Editing an antibody Fv against ComFB

The antibody Fv described here covered a patch of the Bacillus subtilis competence protein ComFB made up of a helix bearing acidic side chains, the loop that follows it, and the hydrophobic face of another helix. Nothing was tested at the bench: all structures and effects on binding were computed.

Target sequence: MLVNSKEIVMKELLDRYMDQLHMACTCQVCQNDVLALSLNKVSPSYVTDFKKIAYTKAELVDKQKNTAMLVILAESAAVVSESPSDLCQTKQEEAFIN

Starting Fv: VH: QVQLVQSGAEVKKPGSSVKVSCKASGGTFDTGHLHWVRQAPGQGLEYLGYINPNSDSTNYNEKFKGRVTITADKSTSTAYMELSSLRSEDTAVYYCARKQGPRRKYYHDYWGQGTMVTVSS VL: DVVMTQSPLSLPVTLGQPASISCRSSQSLLFLFGFDGDYWFQQRPGQSPRRLIYKASDRDSGVPDRFSGSGSGTDFTLKISRVEAEDVGVYYCMQFLAVPYTFGQGTKLEIK

The predicted pose of the binder on its target:
């Protein structure tokens, strides 16, 4: 297996703090856009061993590392909220309702 | 309009399980977390956990140590909370709730009507 | 777990007078960019809870401006500038920073 452990960690942080990030829309498209913007701002960490994934997840309790990734998530959430993709489910639903 | 409609009241014996449903309507089910909270008669609010319906990711209050299971079914827009090994202390009104990200920067929460679960011999 | 401590637990108020409820957390709720994880809920008799305040001071949509939240870090306050009859109920503060999210004990507001 070959996995970027940053994808797993960042997705878990987004999942854990989604409501606290106050995204304008939390549909899957917007979540993926936040995740993509965030991952493009961090160095990848590829692993081939499931043990390494578990150790990377355990680092989520490290406040200093946790805070740095949360800042990146918050910045990405703001960008996506101001300019959601045309694929955003809320944006498409608003066109129908309005 | 988002609505959360919960299943009806239940009376259970100690040691059994209860599964409460929470059906969402009037909006997308897969936006944000769905939370479960309970309130014993005459008491305050107690958090049980959440599910992200998109990923099925869950996070539980450790107090319940594997007695609580939260699931979601996107095809029916329904979440479930199952509490096993019931005790008399589990007698409470159980609420589902969600925070919906604003469609037009409209911040609001939505709560189910509550489901009374009574645990008695 | 973060402990949320409310005072008072019982709050009789004369109609038209102000009310103030305090909440203290056992640890700082400060999050990114000055965001505080203190939220306030109202539960009217016989009803489900409803959120009034998020991020310590921001009102939810449709919440009257007589409700205001303030505070930072560990000390938070909900104020009602002029109590109305519809404000009767129980008010809860909540920390929304770390699971398990925890509530204060509740403050029962009554018209005397």
């Amino acid at each position: 297996m070959l996995v970027n452990s940053k994808e797993i960690v960042m997705k878990e942080l987004l999942d854990r703090y989604m409501d606290q990030l106050h995204m304008a829309c939390t549909c899957q498209v917007c979540q993926n856009d936040v995740l993509a913007l965030s991952l493009n701002k961090v160095s990848p960490s590829y692993v081939t061993d499931f043990k390494k994934i578990a150790y990377t997840k355990a680092e989520l309790v490290d406040k200093q590392k946790n805070t740095a990734m949360l800042v990146i998530l918050a910045e990405s959430a703001a960008v996506v909220s101001e300019s959601p993709s045309d694929l955003c489910q809320t944006k498409q639903e608003e066109a129908f309702i309005n | 309009q988002v609505q959360l409609v919960q299943s009806g009241a239940e009376v259970k014996k100690p040691g059994s399980s209860v599964k409460v449903s929470c059906k969402a309507s009037g909006g997308t089910f897969d936006t944000g977390h769905l939370h479960w909270v309970r309130q014993a008669p005459g008491q305050g609010l107690e958090y049980l956990g959440y599910i992200n319906p998109n990923s099925d990711s869950t996070n539980y209050n450790e107090k319940f140590k594997g007695r609580v299971t939260i699931t979601a079914d996107k095809s029916t827009s329904t979440a479930y909370m199952e509490l096993s090994s019931l005790r008399s202390e589990d007698t409470a009104v159980y609420y589902c709730a969600r925070k919906q990200g604003p469609r037009r920067k409209y911040y609001h929460d939505y709560w189910g009507q509550g489901t009374m679960v009574t645990v008695s011999s | 777990d973060v402990v949320m401590t409310q005072s008072p637990l019982s709050l009789p108020v004369t109609l038209g007078q102000p009310a103030s409820i305090s909440c203290r957390s056992s640890q700082s709720l400060l999050f990114l960019f000055g965001f505080d994880g203190d939220y306030w809920f109202q539960q009217r008799p016989g009803q489900s809870p409803r959120r009034l305040i998020y991020k310590a001071s921001d009102r939810d949509s449709g919440v009257p401006d007589r409700f205001s939240g303030s505070g930072s870090g560990t000390d938070f306050t909900l104020k009602i500038s002029r109590v109305e009859a519809e404000d009767v109920g129980v008010y809860y503060c909540m920390q929304f920073l770390a699971v398990p999210y925890t509530f204060g004990q509740g403050t029962k507001l009554e018209i005397k």

Binder residues carry H: or L: for the heavy or light chain, and target residues have no prefix. Numbering is sequential along each chain.

At the start, the heavy chain hydrogen-bonded to Asp15 and Asp19 on the acidic helix and to Thr26 in the loop. The light chain bonded to Gln20 and His22 and rested against Leu70, Val71 and Ala74. Each mutant was made from, and compared with, the best design so far, called the parent sequence.

With H:Gly32 to Arg and L:Tyr101 to Trp, the complex was predicted to form less readily. The glycine backbone had bonded to Thr26, and the tyrosine to Gln20. The mutant could not be placed reliably on the target, so its contacts offered no explanation.

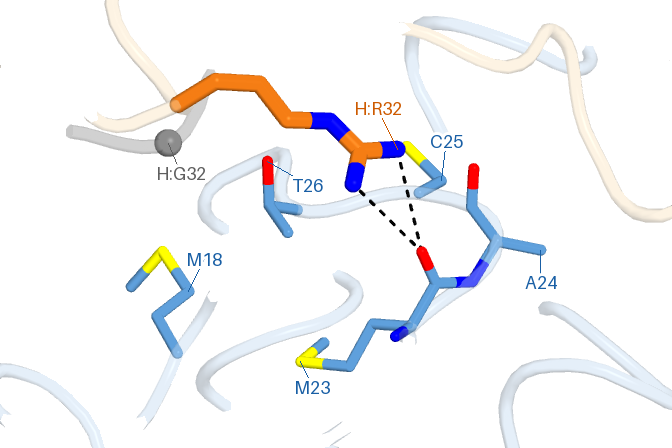
H:Gly32 to Arg near Met18 and Thr26, with the old residue in gray, the new one in orange and the target's residues in blue. Dashes in these pictures mark polar contacts in a single prediction; only those that persist from model to model count as bonds in the text.

The model estimated that H:Thr31 to Ser with L:Gly34 to Arg greatly boosted binding. Serine, a methyl group smaller, still lay against Thr26. In CDR-L1, arginine reached Ala74 where glycine had made no steady contact, plausibly because its long side chain could cover that small residue. Elsewhere, H:Tyr50 and H:Lys105 gained bonds to the target backbone. Neither edit could be credited alone, and both entered the parent sequence.

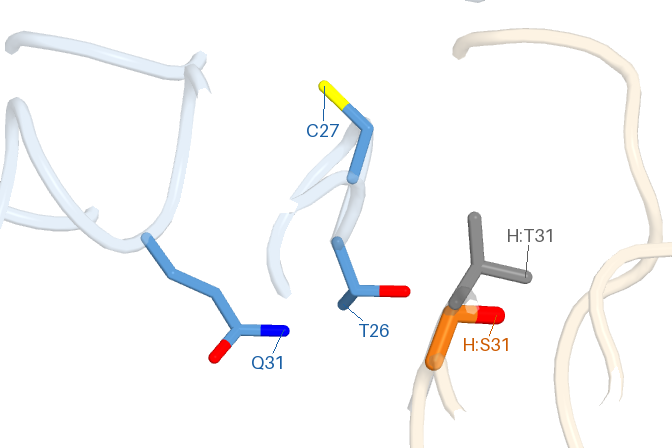
H:Thr31 to Ser beside Thr26, Cys27 and Gln31.

For predicted binding, H:Gln100 to Gly with L:Leu32 to Val was inconsequential. Glycine gave up the glutamine's hydrogen bonds to the backbone of Met23 and Ala24, while valine kept the contacts with Leu70 and Val71. H:Pro102 and H:Arg103 settled against Ala24, perhaps compensating. The parent sequence stayed.

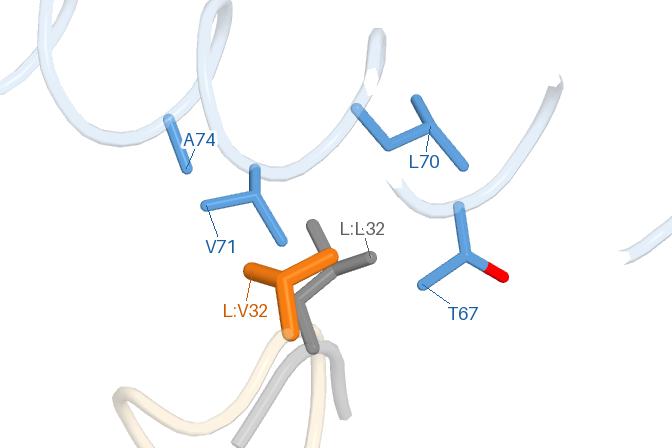
L:Leu32 to Val facing Thr67, Leu70, Val71 and Ala74.

Computed affinity following H:Asn54 to Thr and H:Gln100 to Tyr turned out about the same. At H:54, both residues only grazed Gln28. Tyrosine kept the bond to the Met23 backbone and lost that to Ala24, but lay against Met23 and Thr26, apparently an even trade. Neither edit was kept.

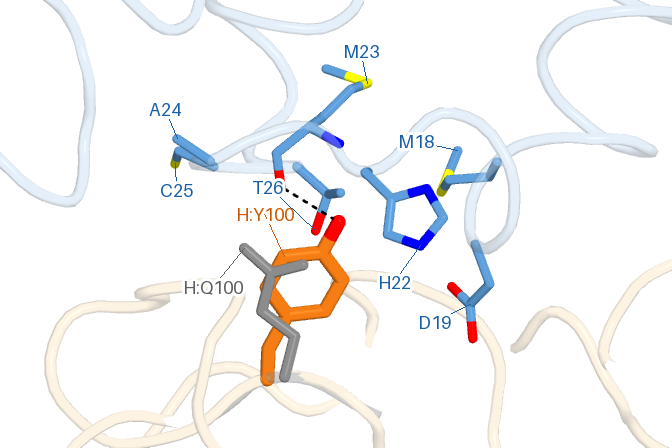
H:Gln100 to Tyr near Met23, Ala24 and Thr26.

After L:Val99 to Pro, the complex was expected to form less readily, and the edit was dropped. Neither residue made steady contact with the target, so the effect was probably indirect. Proline restricts the backbone and may have disturbed CDR-L3, the loop facing Asp19 and Gln20.

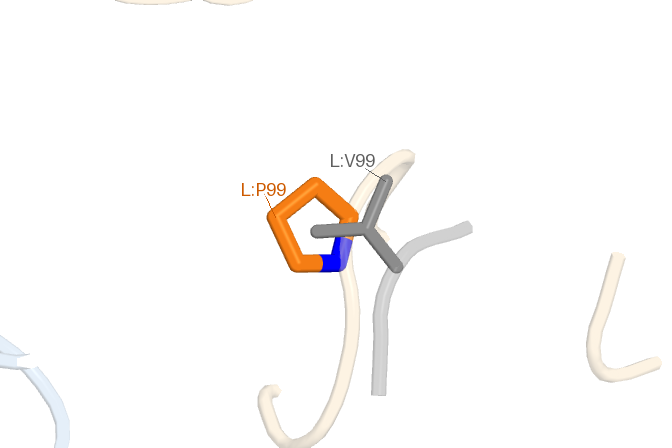
L:Val99 to Pro, with no target residue close enough to be drawn.

By the model's estimate, H:His33 to Phe with L:Phe96 to Asp greatly diminished binding. The histidine had hydrogen-bonded to the Asp15 backbone and, through its own backbone, to Asp19. Phenylalanine, whose ring lacks polar atoms, merely rested on Met18 and Asp19. The new aspartate bonded to His22 but brought a negative charge close to Asp19. Lost bonds, repulsion or both could have been responsible, and the pair was discarded.

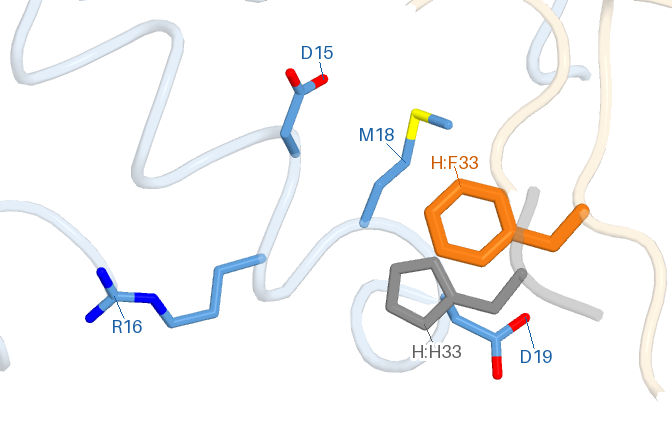
H:His33 to Phe among Asp15, Arg16, Met18 and Asp19.

For modelled binding, L:Leu32 to Val alone made little difference. Valine touched Leu70 and Val71 as leucine had, suggesting that this hydrophobic patch accepted either branched side chain. The parent sequence kept leucine.

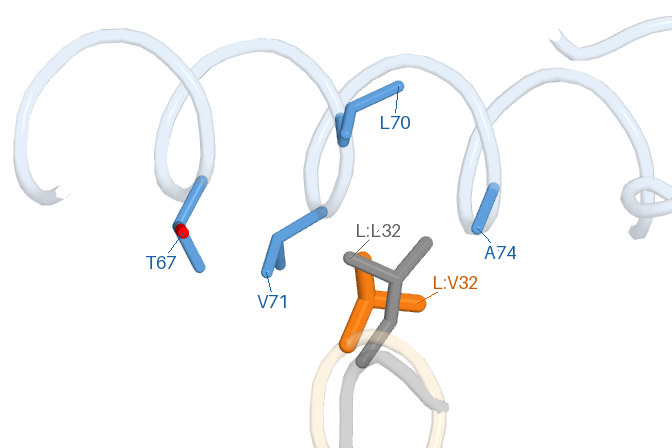
L:Leu32 to Val next to Leu70 and Val71.

Predicted affinity after H:Gln100 to Ser and H:Pro102 to Gly came out slightly lower. The shorter serine lost the bonds to Met23 and Ala24, although the backbones of H:Gly101 and the new glycine bonded to Ala24. Because losing the glutamine had been tolerated in an earlier pair, extra flexibility in CDR-H3 without the proline may have contributed. Both edits were left behind.

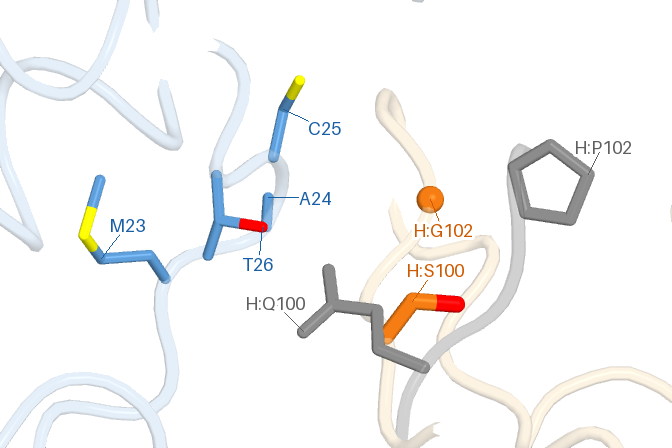
H:Gln100 to Ser and H:Pro102 to Gly along Met23, Ala24, Cys25 and Thr26.

With L:Arg34 to Met and L:Phe35 to Thr, the modelled complex formed slightly less readily. Methionine preserved the contact with Ala74, but threonine only brushed Gln20 and His22, whereas the phenyl ring had pressed against His22. Lost aromatic packing was a plausible cause, though the arginine's charge had gone too. The parent sequence was unchanged.

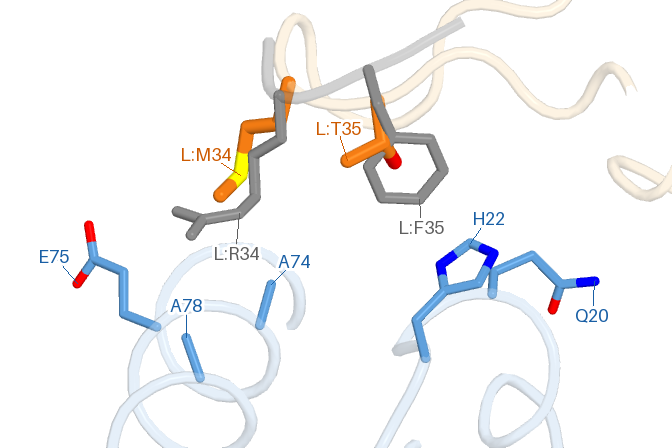
L:Arg34 to Met and L:Phe35 to Thr near Gln20, His22 and Ala74.

The model estimated that H:Lys99 to Leu slightly boosted binding. The lysine had hardly reached Asp19, and leucine made no steady target contact. Around them, H:His35 lost its bond to Asp19, the side chains of H:His33 and L:Tyr101 gained bonds to it, and H:Ser31 bonded to the Cys27 backbone. The benefit probably came from this rearrangement, and leucine joined the parent sequence.

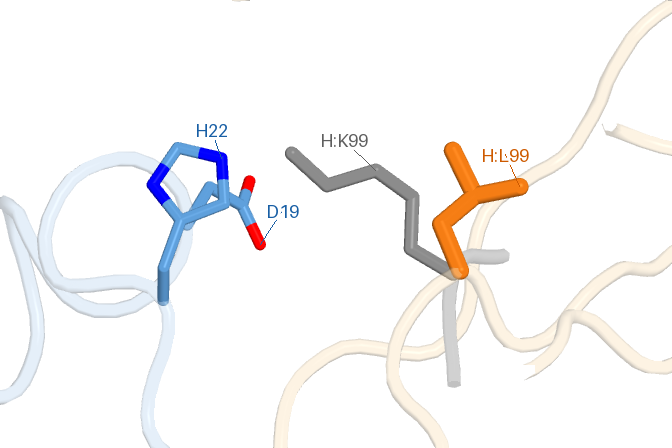
H:Lys99 to Leu near Asp19 and His22.

For predicted binding, H:Gly32 to Pro with H:Tyr106 to Asn was harmful. Proline lay against Met18 and Thr26 but lost the glycine's backbone bond to Thr26, and neighboring H:Ser31 lost bonds to Thr26 and Cys27. The asparagine, unlike the tyrosine, bonded to Asn98 at the target's tail. That gain apparently failed to offset the disruption in CDR-H1, and neither edit was retained.

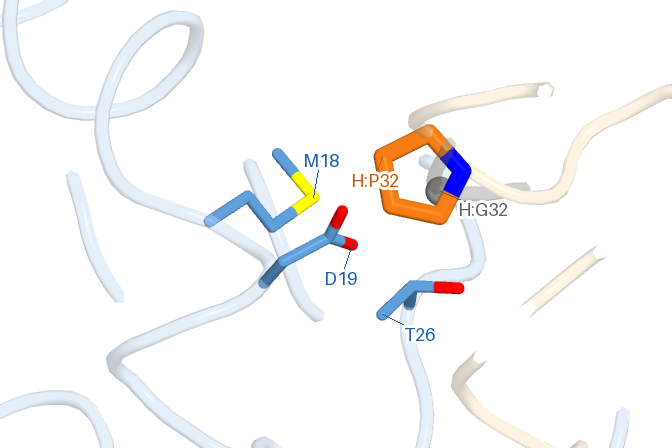
H:Gly32 to Pro beside Met18, Asp19 and Thr26.

Computed affinity following H:Arg103 to Ser and L:Phe96 to Asp turned out slightly higher, and both edits were carried forward. Arginine and serine alike only skimmed the target. Aspartate gave up packing on Asp19, kept the backbone bond to Gln20 and added a bond to His22. Its acceptance here cast suspicion on H:His33 to Phe in the earlier pair, although the parent sequence had also changed in between.

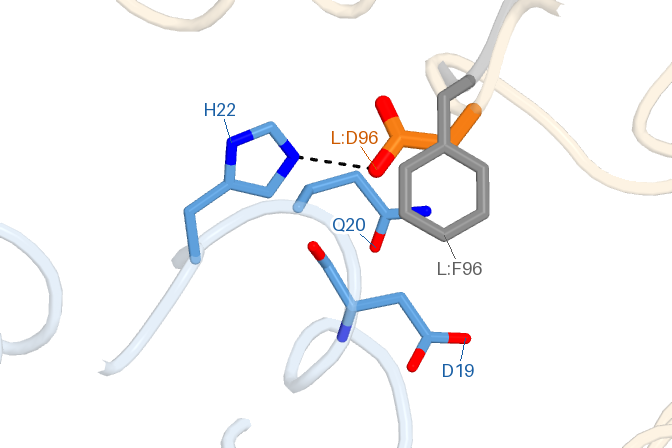
L:Phe96 to Asp facing Asp19, Gln20 and His22.

Given H:Ser31 to Gln and H:Tyr50 to Asn, the complex was predicted to form less readily. Serine had bonded closely to Thr26 and the Cys27 backbone. The longer glutamine exchanged those bonds for packing on Cys27 and a bond to Gln89. Since both residues at H:50 touched the target only faintly, the lost serine bonds seemed the likelier cause. The pair was set aside.

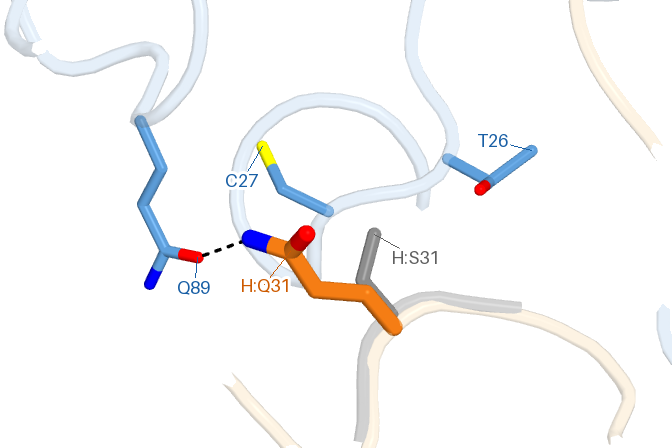
H:Ser31 to Gln with Thr26, Cys27 and Gln89.

By the model's estimate, H:His33 to Gln with L:Phe35 to Tyr left binding about the same. Glutamine bonded to the backbone of Asp15, Arg16 and Asp19, taking over the histidine's polar role. Tyrosine kept a ring against His22 and bonded to the Gln20 backbone. However, the binder shifted on the target, and H:Ser31 lost its bonds to the loop backbone, possibly cancelling any gain. The parent sequence stood.

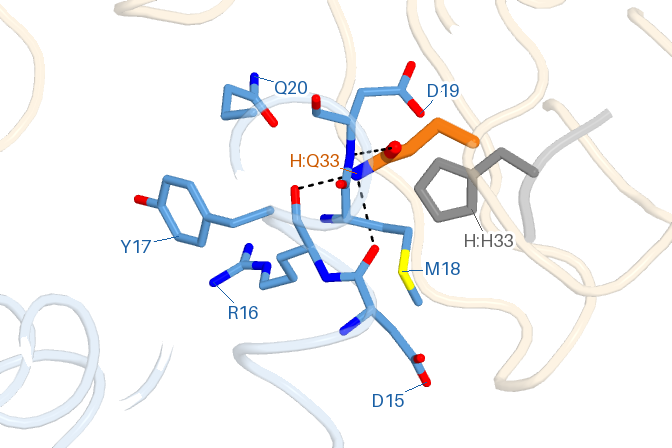
H:His33 to Gln beside Asp15, Arg16, Met18 and Asp19.

The best design overall carried H:Thr31 to Ser, H:Lys99 to Leu, H:Arg103 to Ser, L:Gly34 to Arg and L:Phe96 to Asp. It was predicted to bind far better than the starting Fv, with moderate confidence in the modelled interface.

Final Fv: VH: QVQLVQSGAEVKKPGSSVKVSCKASGGTFDSGHLHWVRQAPGQGLEYLGYINPNSDSTNYNEKFKGRVTITADKSTSTAYMELSSLRSEDTAVYYCARLQGPSRKYYHDYWGQGTMVTVSS VL: DVVMTQSPLSLPVTLGQPASISCRSSQSLLFLFRFDGDYWFQQRPGQSPRRLIYKASDRDSGVPDRFSGSGSGTDFTLKISRVEAEDVGVYYCMQDLAVPYTFGQGTKLEIK

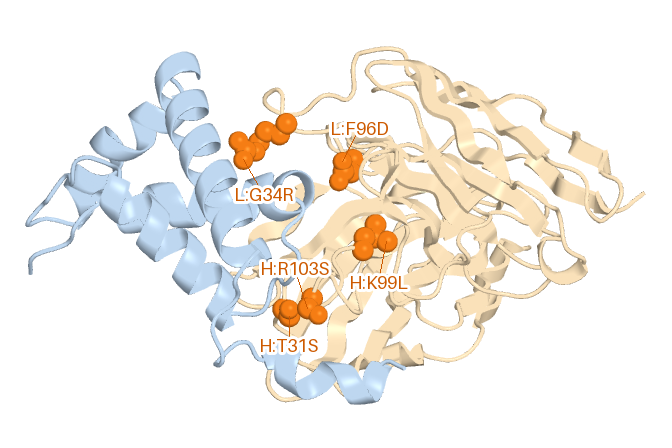
The whole final complex, with the target in pale blue, the binder in pale orange and the side chains that differ from the start as orange spheres.

Along the acidic helix, the predictions favored hydrogen-bonding side chains: H:Asn52 and H:Ser55 at Asp15, histidine or perhaps glutamine at H:33, and L:Tyr101 at Asp19 and Gln20. A nearby positive charge was not required, since leucine slightly outdid lysine at H:99. At the target's loop, they favored a small hydroxyl residue at H:31 for Thr26 and Cys27, and an aromatic ring at L:35 against His22, with L:Tyr39 and L:Asp96 as polar partners. On the hydrophobic helix, they favored leucine or valine at L:32 and a long side chain at L:34 reaching Ala74.

The predictions argued against proline at L:99. Less certainly, because the edits came in pairs, they also argued against arginine or proline at H:32, phenylalanine at H:33, glutamine at H:31, glycine at H:102 and removal of the ring at L:35.